Researcher: The target is the ribonuclease P protein component from Myxococcota. The site spans helices and loops, mixing oily side chains with polar groups that must give up water when covered. How does a nanobody suit both kinds of surface?

The target sequence is: MSKEARLRQRAEYLAVQSDGTKLHGRHVLAIARKRPAPDLVGRLGITVTKKVGNAVVRNRIRRLLREWLRTNGWVPTGWDMVLVAKDSAARQLHPSDFAPDLTKILRHLS

The starting nanobody is: QVQLQESGGGLVQPGGSLRLSCAASGTDSNIAQMGWYRQAPGKERELVASINRLLIANYAESVEGRFTISRDNVKNTLYLQMNSLKPEDTAMYYCRDQIRGSWGQGTQVTVSS

Predicted starting complex, target first:
Amino acid sequence: MSKEARLRQRAEYLAVQSDGTKLHGRHVLAIARKRPAPDLVGRLGITVTKKVGNAVVRNRIRRLLREWLRTNGWVPTGWDMVLVAKDSAARQLHPSDFAPDLTKILRHLS
Amino acid sequence: QVQLQESGGGLVQPGGSLRLSCAASGTDSNIAQMGWYRQAPGKERELVASINRLLIANYAESVEGRFTISRDNVKNTLYLQMNSLKPEDTAMYYCRDQIRGSWGQGTQVTVSS
Repeated sequence: MSKEARLRQRAEYLAVQSDGTKLHGRHVLAIARKRPAPDLVGRLGITVTKKVGNAVVRNRIRRLLREWLRTNGWVPTGWDMVLVAKDSAARQLHPSDFAPDLTKILRHLS
Repeated sequence: QVQLQESGGGLVQPGGSLRLSCAASGTDSNIAQMGWYRQAPGKERELVASINRLLIANYAESVEGRFTISRDNVKNTLYLQMNSLKPEDTAMYYCRDQIRGSWGQGTQVTVSS
């Protein structure tokens, strides 16, 4: 995945979180904001706080979310999106466990 | 590696229709997100439409309602149905793998009376 497809700086995360539209799923909250131009690649940020689990659990959640999106459909072009893991994400073990949330989120941003 | 090959461009009168195709081939031809872009003379390349494997589509405002993006996940082929064509739609149209960033060679669409 190219570096262009991920939010990398805290300022980028904060920009999305301050102005973005919130979309609730069972295991994740999505916060999405349109980019300045509609042809810019979609970018993904993932926030998993220590409340959700230890480092192994948090890294697993990040991996599962990125894997599902990379395989099925990335953040739509023209959007920045931050996924915030809810406590229930800690019990999910497969990318498909996030499919209902992520499919609904992607349909809404289209 | 993936290779993208566009076809279906041509000359058409205003109000006409064209259907573009983009065949994806290679070992990684299962592309999660694909798009059509266009570039008119003297302008920058711009996004026209995009679609993912779940068939969720997005359109530039200038083409919404007139163009339809679709894909066949079995054949790994991307389509763009262009209806109600206008002279401002004249451009070289490119297929793109939006995950890997790779481009097709382009197919010319010319809308002229």

Modeller: All the structures and binding effects we discuss are computed, not measured. Numbering runs sequentially along each chain, without an antibody scheme. Edits are always to the binder, and each step is compared with the parent sequence, the best design up to that point.

Researcher: Would it bind better or worse after Q33E?

Modeller: Worse, the prediction says. Q33 in CDR1 rests against target W74 and hydrogen-bonds to its backbone, whereas the glutamate variant has no reliable pose. Glutamate cannot donate a hydrogen bond as the amide can, and its charge may be costly to bury.

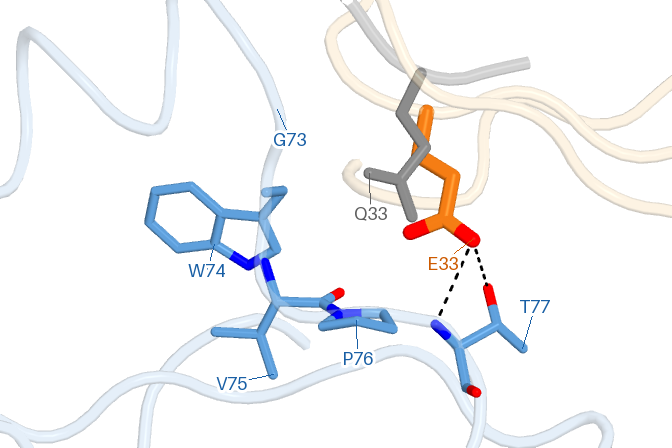
Q33E beside target W74, V75 and P76, with the old side chain gray, the new one orange and target residues blue. In every panel, a dashed line is a polar contact in that particular model; a bond that most other predictions lack is treated as absent in the text.

Researcher: How should Q33R+I56L+A57G rank against the parent sequence?

Modeller: Far below it in predicted binding, with no dependable placement. The edits disturb Q33 at target W74, and in CDR2 both I56, which lies against target L106 and R107, and A57, which grazes S110. Added charge, altered branching or a looser backbone could each be responsible.

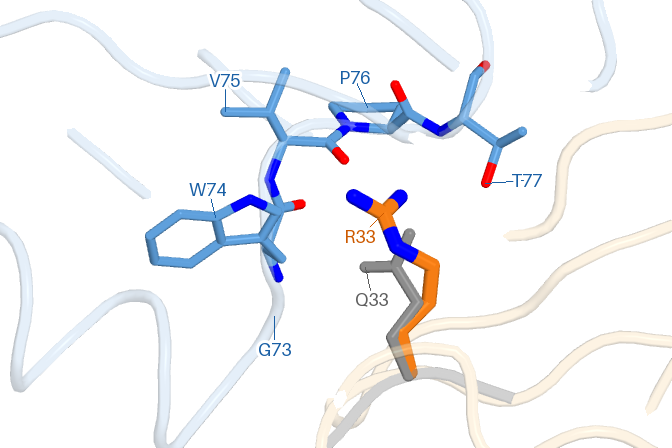
Q33R near target W74 to T77, overlaid on the parent's pose.

Researcher: Is A32D+N52Y+L54M favourable or unfavourable?

Modeller: Strongly unfavourable in the model, which cannot settle on a complex. In the parent, A32 meets target T71, N52 meets G73, and L54 meets W68 and T103. A charge and a large ring may not fit so near the target's backbone, but the three effects cannot be separated.

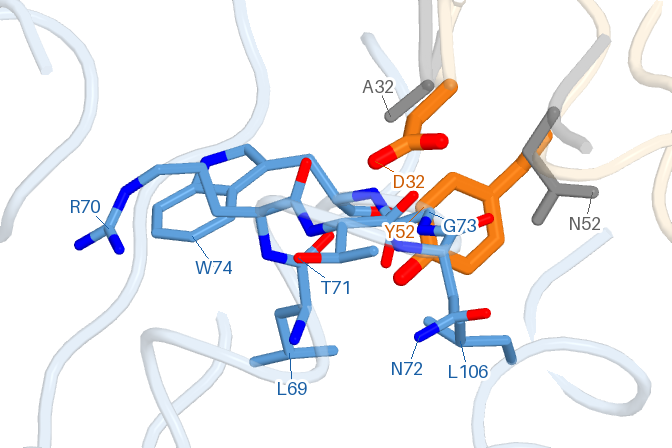
N52Y and A32D near target T71, N72 and G73, overlaid on the parent's pose.

Researcher: Does L54F strengthen, weaken or preserve binding?

Modeller: It weakens it greatly, by this estimate. Leucine fits against target W68 and T103, while phenylalanine leaves the pose uncertain. Both are hydrophobic, so I infer that the rigid ring is the wrong size or shape.

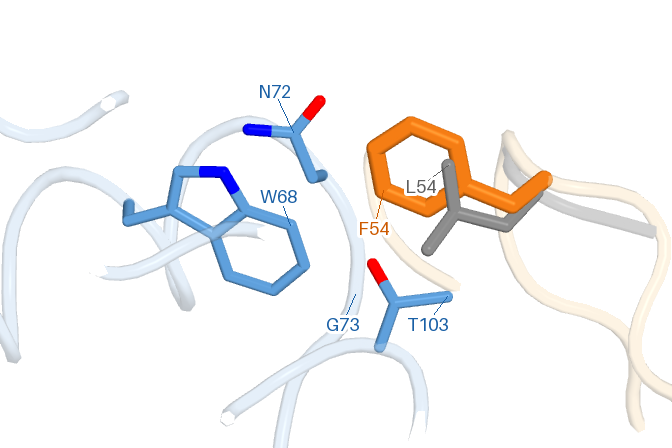
L54F near target W68, N72 and T103, overlaid on the parent's pose.

Researcher: Suppose we introduce I99V. Is binding predicted to drop?

Modeller: No, it is predicted to rise. I99 in CDR3 touches target M1 and W74; valine keeps only W74, and binder A32 gains contact with G73. The shorter side chain may let the nanobody seat more closely. I99V joins the parent sequence.

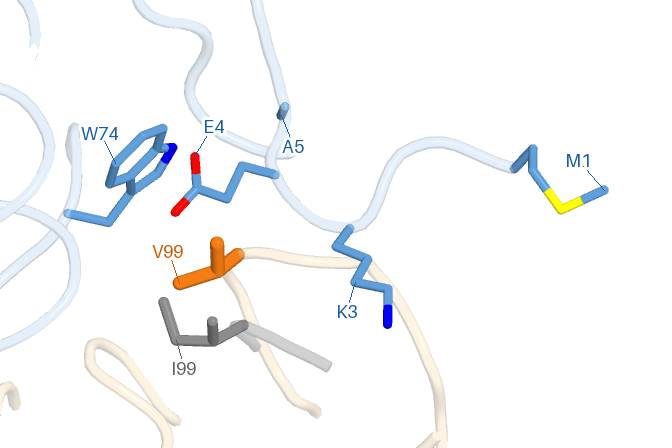
I99V with target M1, E4 and W74.

Researcher: Better or worse after A32P?

Modeller: Worse, as modelled. Alanine now lies against target R70 and G73, and so does proline, so the contacts don't explain the loss. Proline restricts the backbone, which may not suit CDR1 in this sequence.

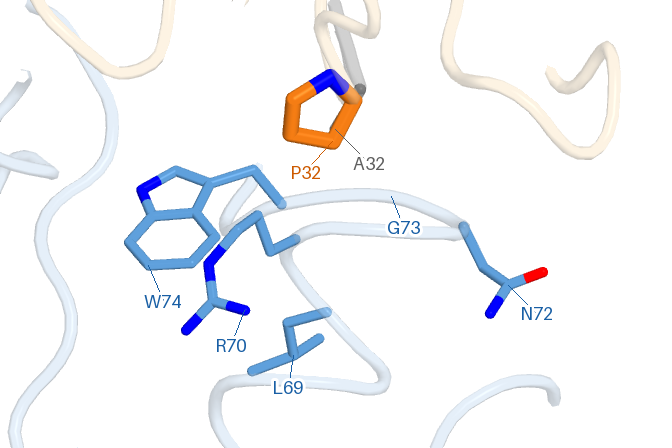
A32P with target R70 and G73.

Researcher: Where does D28W+N52L rank?

Modeller: Below the parent sequence in predicted binding. D28 in CDR1 has no lasting contact, and tryptophan only brushes target S2. L52 keeps G73 and reaches L106, while binder L54 gains a backbone hydrogen bond with N72. Those gains may be outweighed by an exposed tryptophan or the loss of the asparagine's amide.

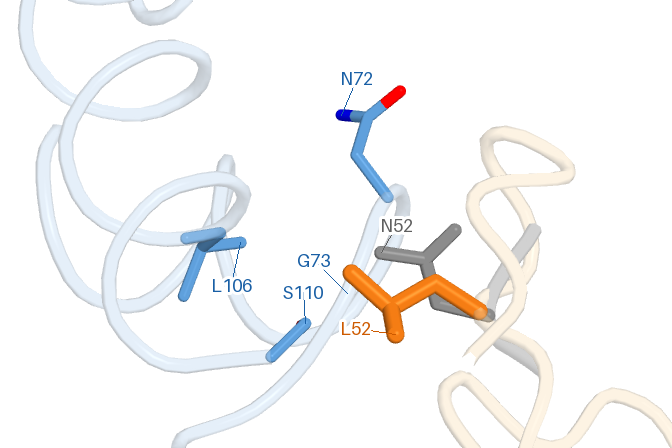
N52L with target G73 and L106.

Researcher: Would you call A32H favourable or unfavourable?

Modeller: Unfavourable, by prediction. Histidine hydrogen-bonds to target R70 but gives up G73. Binder Q33 and S50 gain hydrogen bonds to V75 and T77, yet R53 loses its backbone bond with N72 and L54 leaves W68. The larger residue seems to buy polar contacts at the expense of CDR2's fit.

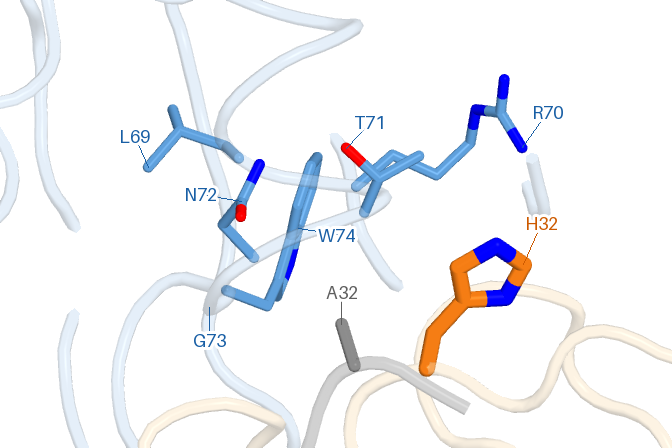
A32H with target R70, N72 and G73.

Researcher: What is your best estimate for L54I?

Modeller: It strengthens binding, by this estimate. Leucine in the current parent touches target W68 and N72. Isoleucine keeps both, adds T103 and forms a backbone-to-backbone hydrogen bond with N72. The two have the same atoms, so branching nearer the backbone probably improves the fit. L54I is carried forward.

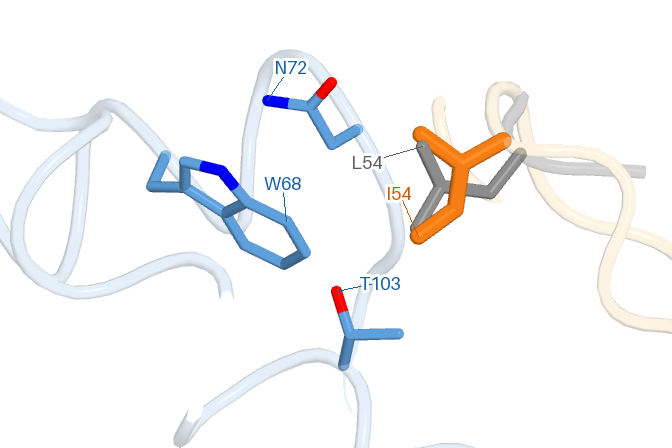
L54I with target W68, N72 and T103.

Researcher: With I54 in place, is A32P predicted to lower binding?

Modeller: Yes, it is predicted to drop sharply. Alanine sits against target R70 and G73, but this time the proline variant has no trustworthy pose. The improvement in CDR2 does not appear to make a stiffer CDR1 acceptable.

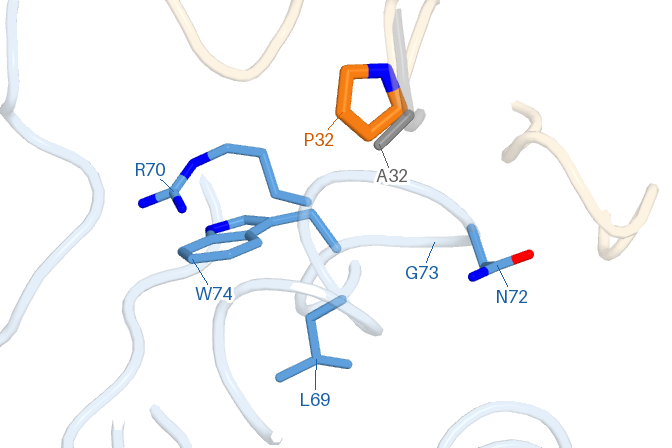
A32P near target R70, G73 and W74.

Researcher: Would binding be better or worse after A32P+Q98N?

Modeller: Neither; the prediction is about the same, so the parent sequence stays. P32 keeps target R70 and G73. In CDR3, Q98's hydrogen bond to T77 becomes a simple contact from N98, and binder Q33 now bonds to T77's backbone and touches P76. Compared with proline alone, Q98N offsets the loss, perhaps because its shorter amide leaves room for that rearrangement.

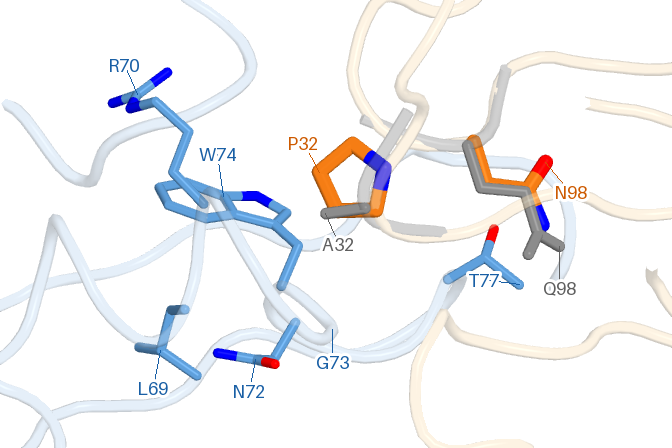
A32P and Q98N with target R70, G73 and T77.

Researcher: How should R53H+I54T+N58F be ranked?

Modeller: Far below the parent sequence in the prediction, and the pose moves. H53 still touches target N72 but loses arginine's hydrogen bonds to the T71 and N72 backbone. T54 abandons W68 and T103 and scarcely reaches N72. F58 trades S110 for P38, D39 and T77. Binder A32 and Q33 find new bonds, but I56 leaves R107, and Y37 and R96 leave D39. Losing CDR2's anchorage is a plausible cause, though no single edit can be blamed.

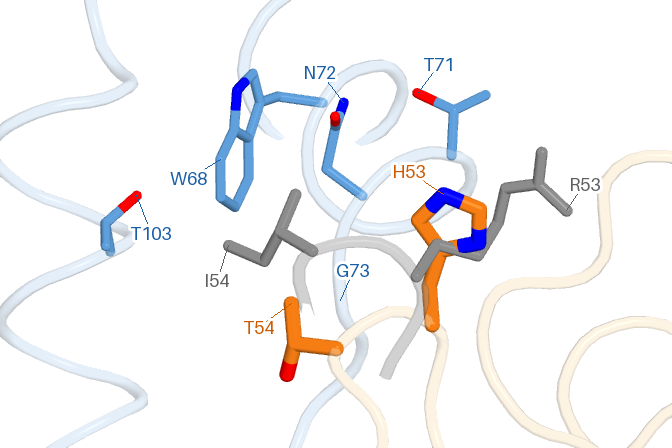
R53H and I54T with target W68, T71, N72 and T103.

Researcher: Is A32P+N58K+Q98N favourable or unfavourable?

Modeller: Favourable in the model, and all three edits enter the parent sequence. P32, N98 and Q33's bond to target T77 behave much as in the double edit, so N58K makes the difference in this background. Lysine touches S110 just as asparagine does, leaving the reason unclear. S110 ends the target chain, so a positive charge might suit its terminal carboxylate. Binder R100 also gains a salt bridge with target E4.

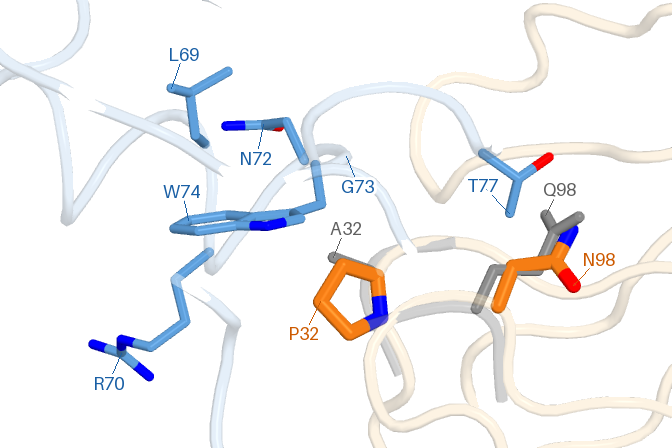
A32P and Q98N with target R70, G73, W74 and T77.

Researcher: Does Q33L+A57T strengthen, weaken or preserve binding?

Modeller: It strengthens it, by this estimate, and both edits stay. Position 33 exchanges a hydrogen bond to target T77's backbone for leucine resting on P76. T57 just reaches S110, where alanine has no steady contact. Covering a proline ring with a nonpolar side chain is chemically sensible, but neither edit is tested alone.

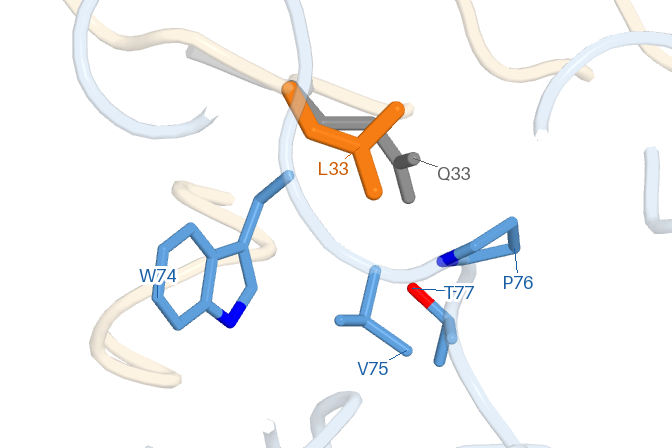
Q33L with target W74, P76 and T77.

Researcher: Assume I54Y. Is binding predicted to drop?

Modeller: Yes, steeply. Isoleucine contacts target W68, N72 and T103 and makes the backbone bond with N72, whereas tyrosine yields no convincing complex. Together with phenylalanine, this suggests too little room for an aromatic ring.

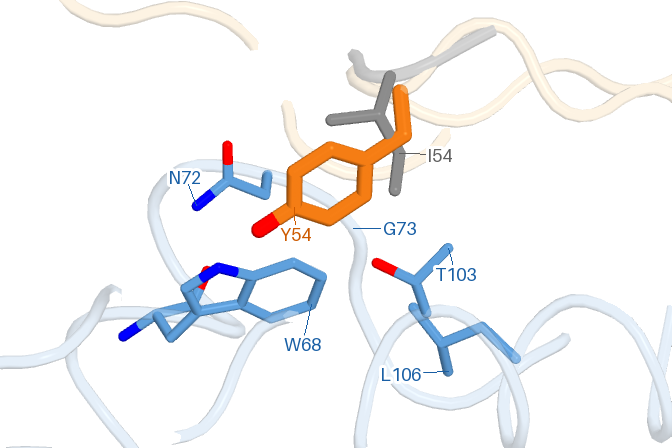
I54Y near target W68, N72 and T103, overlaid on the parent's pose.

Researcher: Better or worse after P32V+N52Q+I54L?

Modeller: Much worse, the model suggests, with the pose unresolved. P32 and N52 both lie against target G73, and glycine has no side chain, so added bulk could run into its backbone. I54L also reverses an earlier gain. Any of the three may contribute.

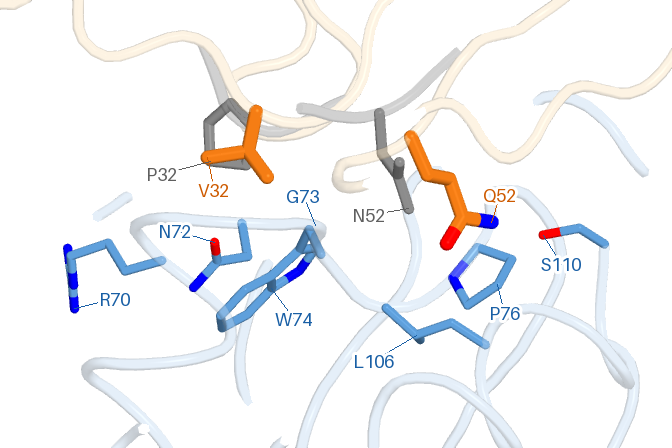
P32V and N52Q near target R70, N72 and G73, overlaid on the parent's pose.

Researcher: How does R100P rank?

Modeller: Far below the parent sequence in predicted binding. In this parent, R100 only skims target V41, and proline only skims S2, so direct contacts explain little. Proline may distort CDR3 beside V99, and it removes the charge that pairs with E4 in an earlier model.

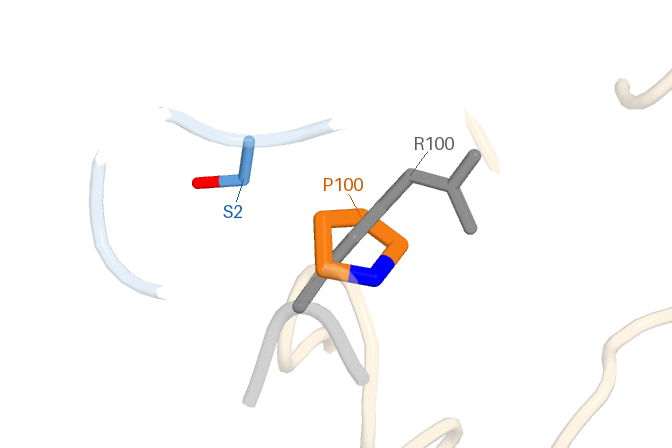
R100P with target S2.

Researcher: Is V99I favourable or unfavourable?

Modeller: Unfavourable, as computed. Isoleucine keeps valine's contact with target W74 and adds E4, but an extra methyl group offers little to a charged residue. Valine comes out ahead in both backgrounds, which suggests that space here is limited.

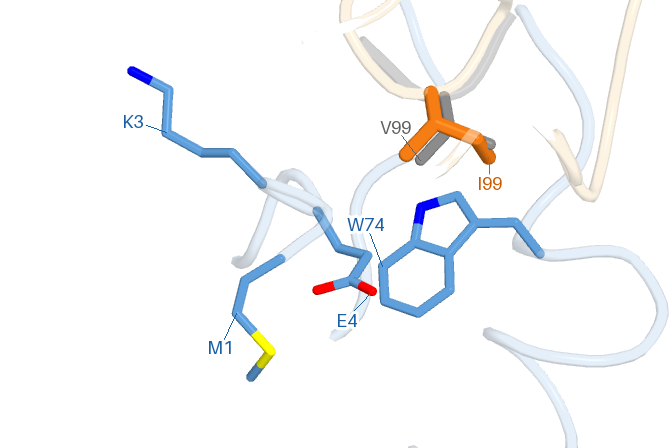
V99I with target E4 and W74.

Researcher: What is your estimate for I56N?

Modeller: It greatly weakens predicted binding. I56 lies against target L106 and R107, and with asparagine no reliable pose emerges. A polar amide is probably a poor partner for leucine and the hydrocarbon stretch of arginine.

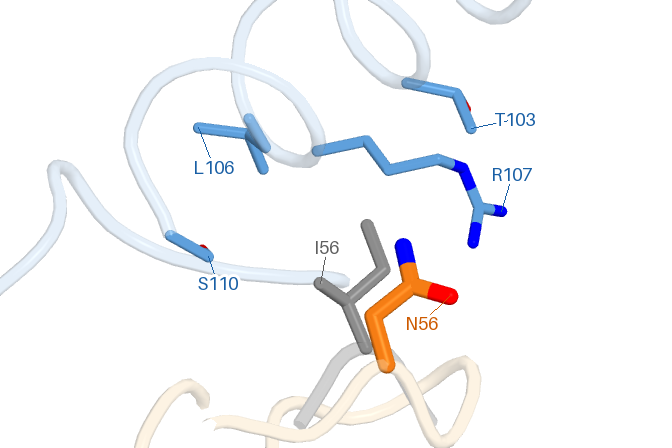
I56N near target L106 and R107, overlaid on the parent's pose.

Researcher: Which design is best overall?

Modeller: The one carrying A32P+Q33L+L54I+A57T+N58K+Q98N+I99V. It is predicted to bind far better than the start, with a confidently modelled interface.

Its sequence is: QVQLQESGGGLVQPGGSLRLSCAASGTDSNIPLMGWYRQAPGKERELVASINRILITKYAESVEGRFTISRDNVKNTLYLQMNSLKPEDTAMYYCRDNVRGSWGQGTQVTVSS

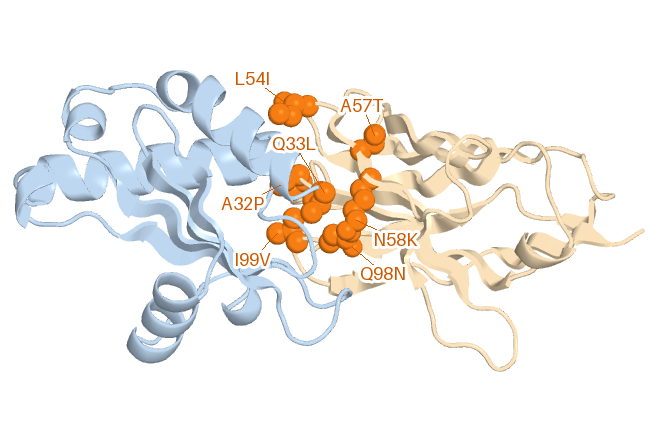
The final complex, with the target pale blue, the binder pale orange and side chains that differ from the start as orange spheres.

Researcher: So what does this target want from a binder?

Modeller: The predictions favour aliphatic CDR2 side chains against the target's helices: I54 at W68, N72 and T103, and I56 at L106 and R107. Beside them, binder R53 and I54 hydrogen-bond to the backbone around target N72, N52 fits against G73, and K58 meets S110.

Along the target's loop, they favour compact nonpolar residues: V99 on W74, L33 on P76, and P32 at G73 and neighbouring R70, although that proline is tolerated only in designs that also carry N98. In the final model, polar CDR3 residues complete the interface, with N98 hydrogen-bonding to target T77 and R96 to the backbone of D39.

They disfavour aromatic rings at binder position 54, asparagine at 56, glutamate at 33, histidine at 32, extra length at 99 and proline at 100. Several variants gain contacts and still fare worse, so the predictions reward side chains that fit closely while keeping CDR2 seated.